Scientist: How does a small helical protein grip a site that mixes greasy aromatic rings with polar groups and flexible lysines? Whatever it buries must fit, and polar atoms stripped of water need new partners. The target is a YdhG-like domain-containing protein from Alteromonadaceae, and the design is a 72-residue minibinder.

Target sequence: MTNAQQFTSVEQYIAAQPEEKQQVLSQLRQAVVTNLPTGFSECINYNMIGYVVPHQLFPAGYHCNPELPLPFMNLAAQKSHYGFYHMGIYAMPELESWFRGRYAQAVPTKLDMGKSCIRFKNPKHIPYDLIGELVSKVSVDDWISVYQSSIVKKA

Starting binder: QEEEEEEREREELRELLERYRRKAKALFGDSDDFYEIIFFFENYSYFALRYYSLEEIERFFNKVLKKYKEDR

Predicted starting complex, target first:
């Protein structure tokens, strides 16, 4: 039997993974939760661990479906890697430049930044402290402002 | 009238995203690839509309689907 949403809690998501992936996900989650600015909420969305701006703080909600809260970040254990999805790094060029520079200083392997997420294939090279620093840099108000300013203007 | 045109464009984007969510689901099911793809489509779209038409965005979405399909 298949259900429309495999997971309803972050704990359930982590527990469903192989034991070694549970350890890595728990460390990633800890880096995020410890550094996440006030106002973001942890949930399950995209069938992943998610971090969103709740409707209480942004009543308009998400443009794709206003009944859903505005997304910001996700963590996932995927088939060949751990995915770290951070919308701010894709939306804010100065933040991306800062992260790439710090990553090159902190991690001996090249940053694998895909179309939607940063991919960690070797868990020994996950820079938990740097990830925490990145997570701390974008407040709820910052993210709402960046998101709203991204409305398309066609001349 | 300009506000109505902007609202219509956002509605058209929502419709495009819904169509491509269904396309991705049909191709990949509830796989890791599906969720990675729809995360990209939804989150790319709010950046892309500053610079690209809906037609250009749709072409890019098709390229992404093709790439994931070839990597399977």

Colleague: Every structure and binding effect here is a computer prediction, with nothing measured. At the start, the binder's second helix lies across the site, and its first helix touches the edge.

Scientist: Could R10Q in the binder weaken the interaction?

Colleague: Unlikely; predicted binding stays similar. In helix 1, R10 only grazes target I151, and glutamine grazes target H63 and I151, so little seems to be traded. The starting design remains the parent sequence, the best so far, on which each mutant is built and judged.

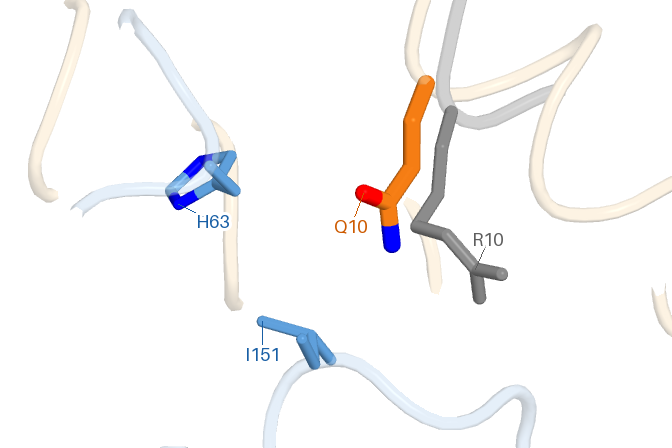
R10Q, with the old side chain in gray, the new one in orange, and target H63 and I151 in blue. Here and below, any dashes link polar atoms that lie close in one sampled model; the text goes by what most predictions agree on, which may be fewer bonds.

Scientist: Could F40E with R50L boost affinity?

Colleague: No, the pair is predicted to reduce it and is dropped. In the parent sequence's helix 2, F40 rests against target K115 and S116, and R50 against target S150. The mutant cannot be placed reliably on the target, so its contacts are unknown, and either substitution could be responsible.

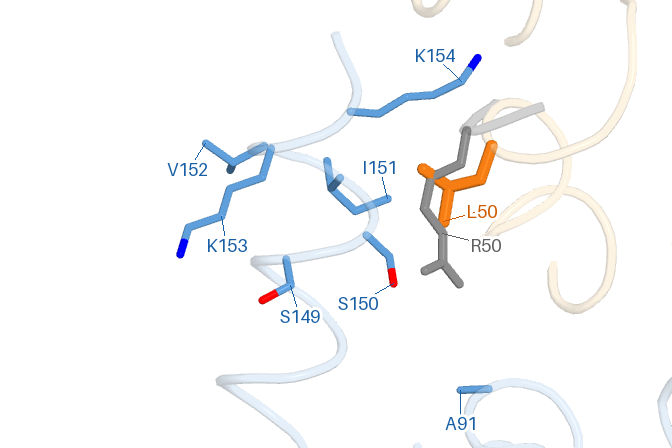
R50L beside target A91 and the stretch from S149 to K154.

Scientist: Up, down, or flat: binding after E9Q with L49F?

Colleague: Flat, by prediction. In helix 1, E9 has no lasting contact, while glutamine brushes target K153. In helix 2, L49 skims target V152 and K153, while phenylalanine lies against K153. Binder E36 also gains contact with target C117. The extra touches apparently add little, and neither substitution is kept.

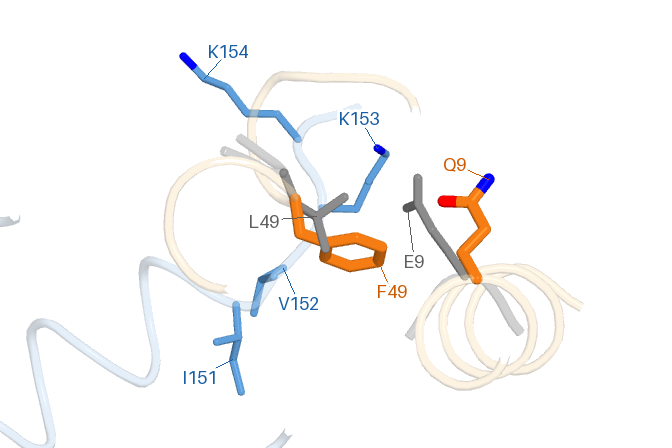
L49F and E9Q with target I151, V152, K153 and K154.

Scientist: What does F60N do to the strength of the complex?

Colleague: Nothing notable in the model, so the parent sequence stands. F60, in helix 3, just reaches target K115, and the smaller, polar asparagine has no stable partner on the target. Elsewhere, binder E36 gains a hydrogen bond to target H81. The ring seems dispensable in this background.

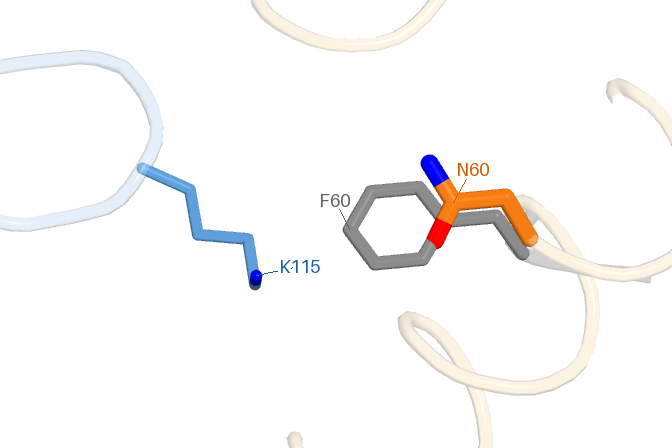
F60N near target K115.

Scientist: Explain briefly how F39W with F40L changes binding.

Colleague: The pair boosts predicted binding, and this mutant becomes the parent sequence. In the middle of helix 2, F39 sits against target Y46, N74, Y85 and M87. Tryptophan keeps target Y46, Y85 and M87, adds H86, Y90 and S116, and hydrogen-bonds to N74. Leucine at 40 meets target K115 and S116, as phenylalanine does. The larger indole, with its NH donor, plausibly suits this partly polar pocket, though the two substitutions share the result.

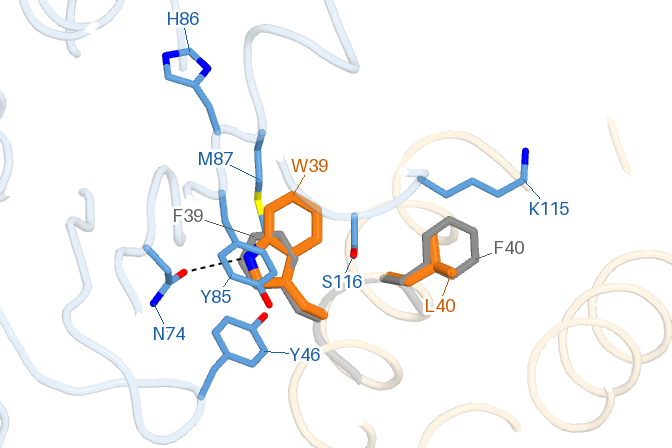
F39W and F40L among target Y46, N74, Y85, H86, M87, K115 and S116.

Scientist: What is the expected outcome of E36D relative to that new parent sequence?

Colleague: Likely improved, and it is carried forward. In helix 2, E36 has a salt bridge to target R119 and a hydrogen bond to target S116. Aspartate gives up the bridge, keeps the S116 bond, and both touches and hydrogen-bonds to target Y85. Being one methylene shorter, it may hold its carboxylate more snugly beside the tryptophan pocket.

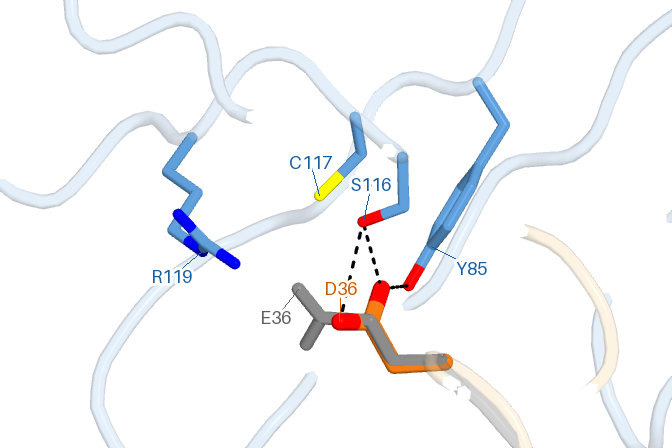
E36D with target Y85, S116, C117 and R119.

Scientist: Could R10E weaken the interaction?

Colleague: Yes, it is predicted to weaken it greatly, so it is discarded. Arginine lightly touches target I151 and V152, whereas glutamate holds no contact. Binder D32 loses its hydrogen bond to the backbone of target K79, while binder Y35 gains one to target Q6. Since glutamine is tolerated in the starting design, negative charge may be the trouble, but the contacts don't explain so large a loss.

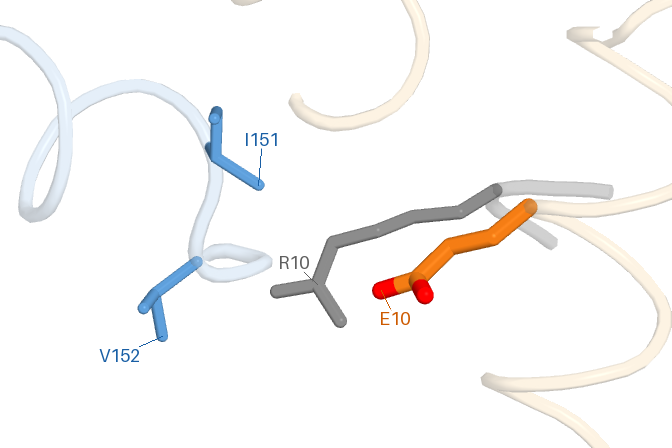
R10E near target I151 and V152.

Scientist: Could E9R boost affinity?

Colleague: No, computed binding stays level, and the parent sequence is unchanged. Binder E9 now forms a salt bridge with target K153, and arginine puts a like charge there instead. Meanwhile, binder R50 gains a hydrogen bond to the backbone of target V152. That may compensate, or the bridge may be worth little, as is common for charge pairs in water.

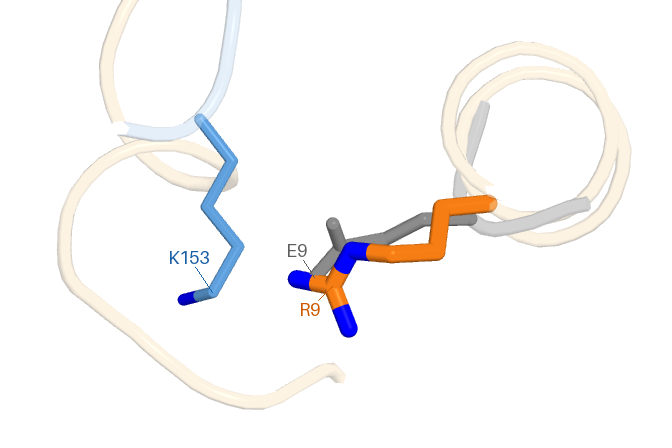
E9R beside target K153.

Scientist: Is binding up, down, or flat after W39Y?

Colleague: Sharply down in the prediction, so tryptophan stays. Tyrosine still meets target Y46, N74, Y85 and M87, but loses H86, Y90, S116 and the hydrogen bond to N74. Hydrogen bonds from binder E42 to target Y62 and from binder R50 to the target S149 backbone also vanish. This single substitution suggests that the pocket rewards the indole's size and donor geometry, beyond simple aromaticity.

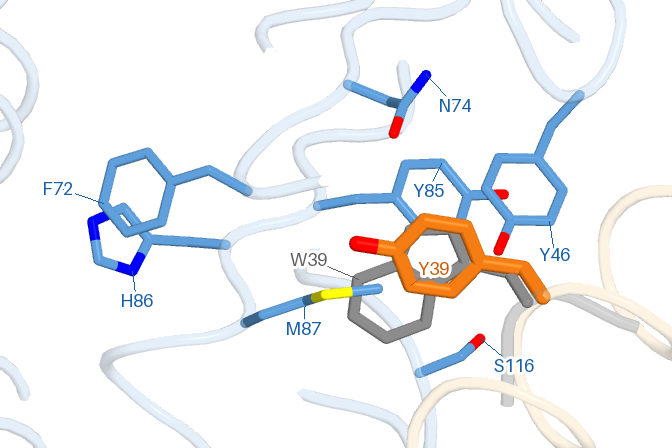
W39Y among target Y46, F72, N74, Y85, H86, M87 and S116.

Scientist: What do Y35V and L40Q together do to the complex?

Colleague: They weaken it severely in the model, and neither is kept. On helix 2, Y35 leans on target Y46 and N47, and L40 on target K115 and S116. No trustworthy bound arrangement emerges for the mutant. Removing a broad ring and making a greasy side chain polar could undermine packing on both sides of binder W39, but their effects cannot be separated.

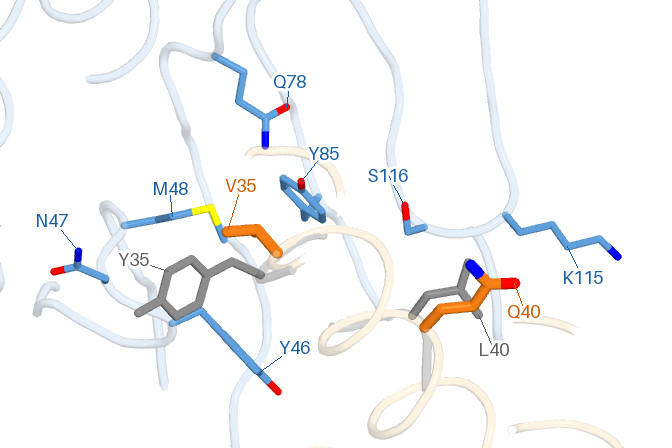
Y35V and L40Q with target Y46, N47, M48, Q78, Y85, K115 and S116.

Scientist: How does E6R change binding?

Colleague: It leaves predicted binding as is, and is not adopted. In helix 1, E6 skims target V152 and K153, and arginine skims only V152. Binder R50 loses contact with target S150 but also moves away from the like charge of target K154. Such a peripheral position appears to accept either charge.

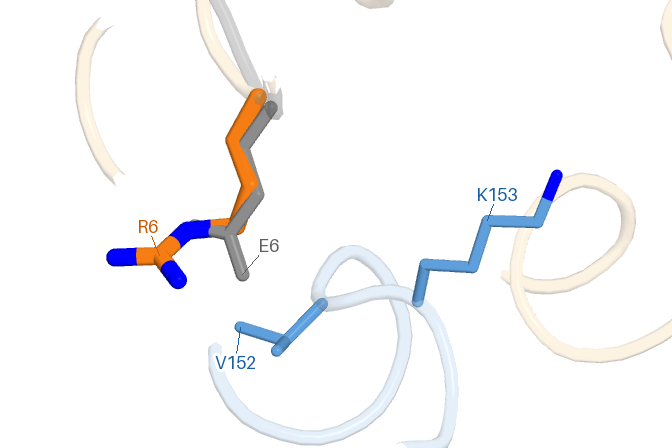
E6R near target V152 and K153.

Scientist: How is Y35H with E42R expected to compare with the parent sequence?

Colleague: Likely much impaired, so both are dropped. Binder Y35 covers target Y46 and N47. Farther along helix 2, E42 hydrogen-bonds to target Y46 and Y62 and nestles against both and C64. The mutant's placement is too uncertain to read contacts from. Arginine cannot accept hydrogen bonds as a carboxylate does, and histidine offers less surface than tyrosine, so either might do the damage.

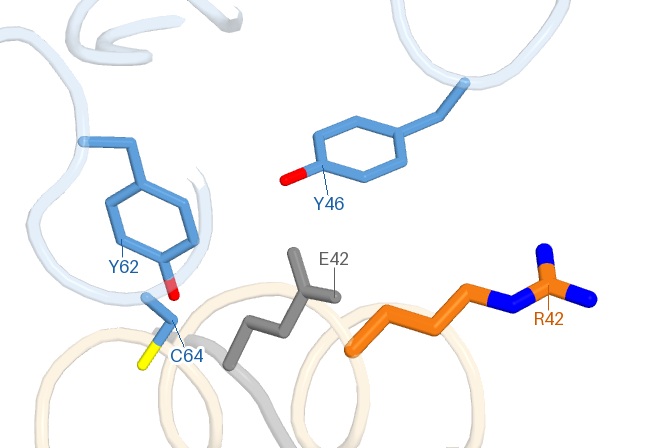
E42R with target Y46, Y62 and C64.

Scientist: Could D32E with F47L weaken the interaction?

Colleague: Unlikely; it is expected to stay similar. At the start of helix 2, glutamate keeps aspartate's contact with target Q78 and its bond to the K79 backbone, and adds packing against K79. Later in that helix, F47 grazes target S150, whereas leucine settles on target Y90 and A91. Hydrogen bonds also appear elsewhere, to target N3, Q6 and K154. The added contacts bring no clear benefit, so the parent sequence stands.

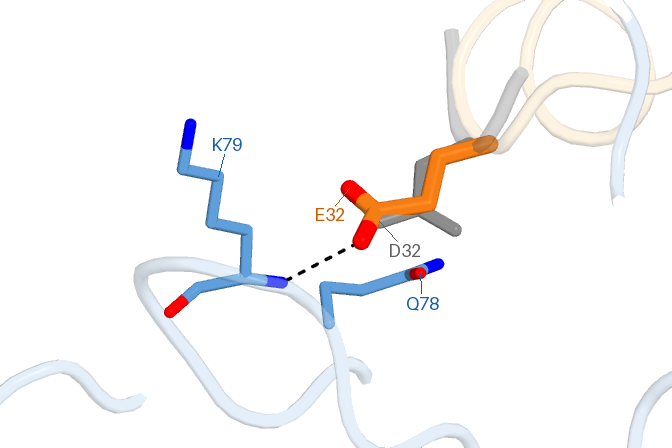
D32E beside target Q78 and K79.

Scientist: Could R10Y with R50Y tighten binding?

Colleague: No, predicted binding falls steeply, and the pair is set aside. At binder position 10, faint contact with target I151 and V152 becomes packing against H63 and I151, plus a hydrogen bond to the I151 backbone. Binder R50 bonds to the target S149 backbone and lies along S150 and K154, while its replacement meets only K153. Losses at 50 might outweigh gains at 10, but neither tyrosine is examined alone.

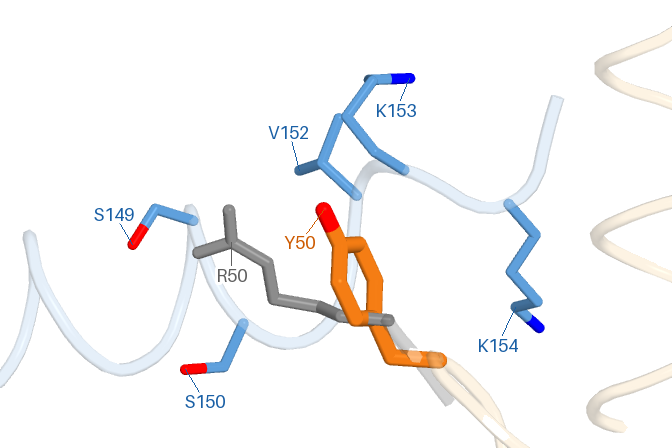
R50Y with target S149, S150, V152, K153 and K154.

Scientist: Up, down, or flat after D30I with F60A?

Colleague: Far down, by prediction, so neither carries forward. D30, in the loop before helix 2, rests on target A4, while isoleucine only brushes target A4 and Q6. Binder F60 now sits against target K115, a contact alanine loses. Binder Y35 gains a bond to target Q6. The tolerance of F60N hints that the loop matters, but that mutant has a different parent sequence and side chain, so the cause stays open.

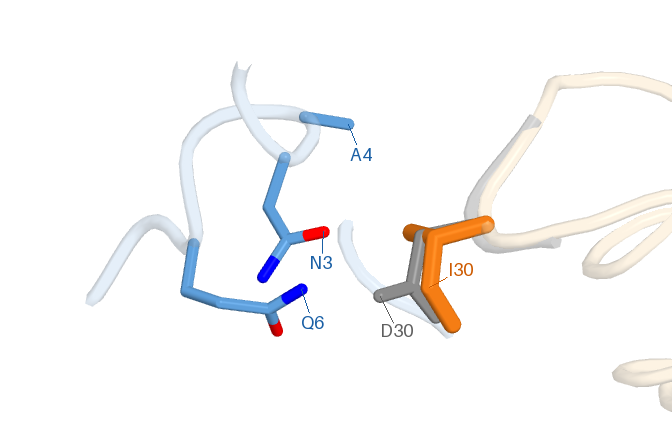
D30I near target N3, A4 and Q6.

Scientist: What does E9R with R10L do to the strength of the complex?

Colleague: It strengthens the modelled complex, and both substitutions are kept. Binder position 9 loses its salt bridge to target K153 and finds no regular partner. Leucine at 10 keeps arginine's light touch on target I151 and V152 and adds H63. Binder E6 and R14 gain packing on target V152 and P66, respectively, while binder R50 withdraws from target S150 and the like-charged K154. Since E9R alone is neutral, the gain probably comes from leucine or the combination, perhaps through a slight resettling of helix 1.

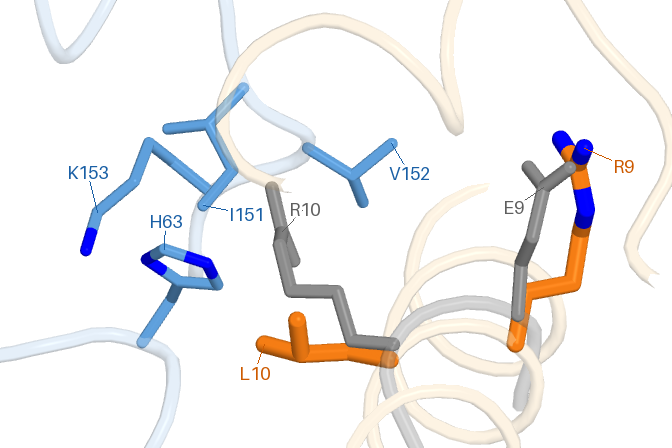
R10L and E9R with target H63, I151, V152 and K153.

Scientist: Which design is best overall?

Colleague: That mutant, which carries E9R, R10L, E36D, F39W and F40L. It is predicted to bind far better than the start, with a confidently modelled interface.

Final binder: QEEEEEERRLEELRELLERYRRKAKALFGDSDDFYDIIWLFENYSYFALRYYSLEEIERFFNKVLKKYKEDR

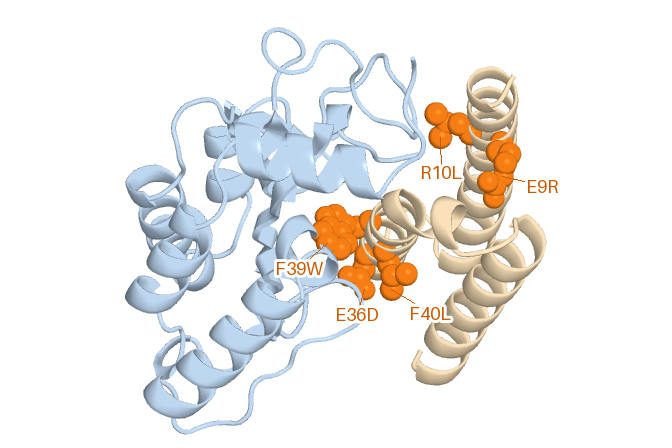
The whole final complex, with the target in pale blue, the binder in pale orange, and side chains that differ from the start as orange spheres.

Scientist: So what does this target want from a binder?

Colleague: The predictions favor an interface carried by helix 2, with tryptophan at 39 lying among target Y46, Y85, M87 and Y90 and bonding to N74. They favor a short acid at binder position 36 for target Y85 and S116. Around these, the best binder has aromatic Y35, nonpolar L40, and acidic E42 facing two target tyrosines, though all three are varied only in pairs. The binder's own Y46, never varied, lies against target A91, W143, Y147 and S150, while binder R14, D32 and R50 hydrogen-bond to the target backbone.

At the edge, the predictions favor leucine at binder position 10 alongside arginine at 9, and tolerate either charge at 6 and 9. They disfavor glutamate at 10 and tyrosine at 39. On the less specific evidence of paired substitutions, they also discourage polar side chains at 40, smaller ones at 35, charge reversal at 42, replacing R50, and combining D30I with F60A.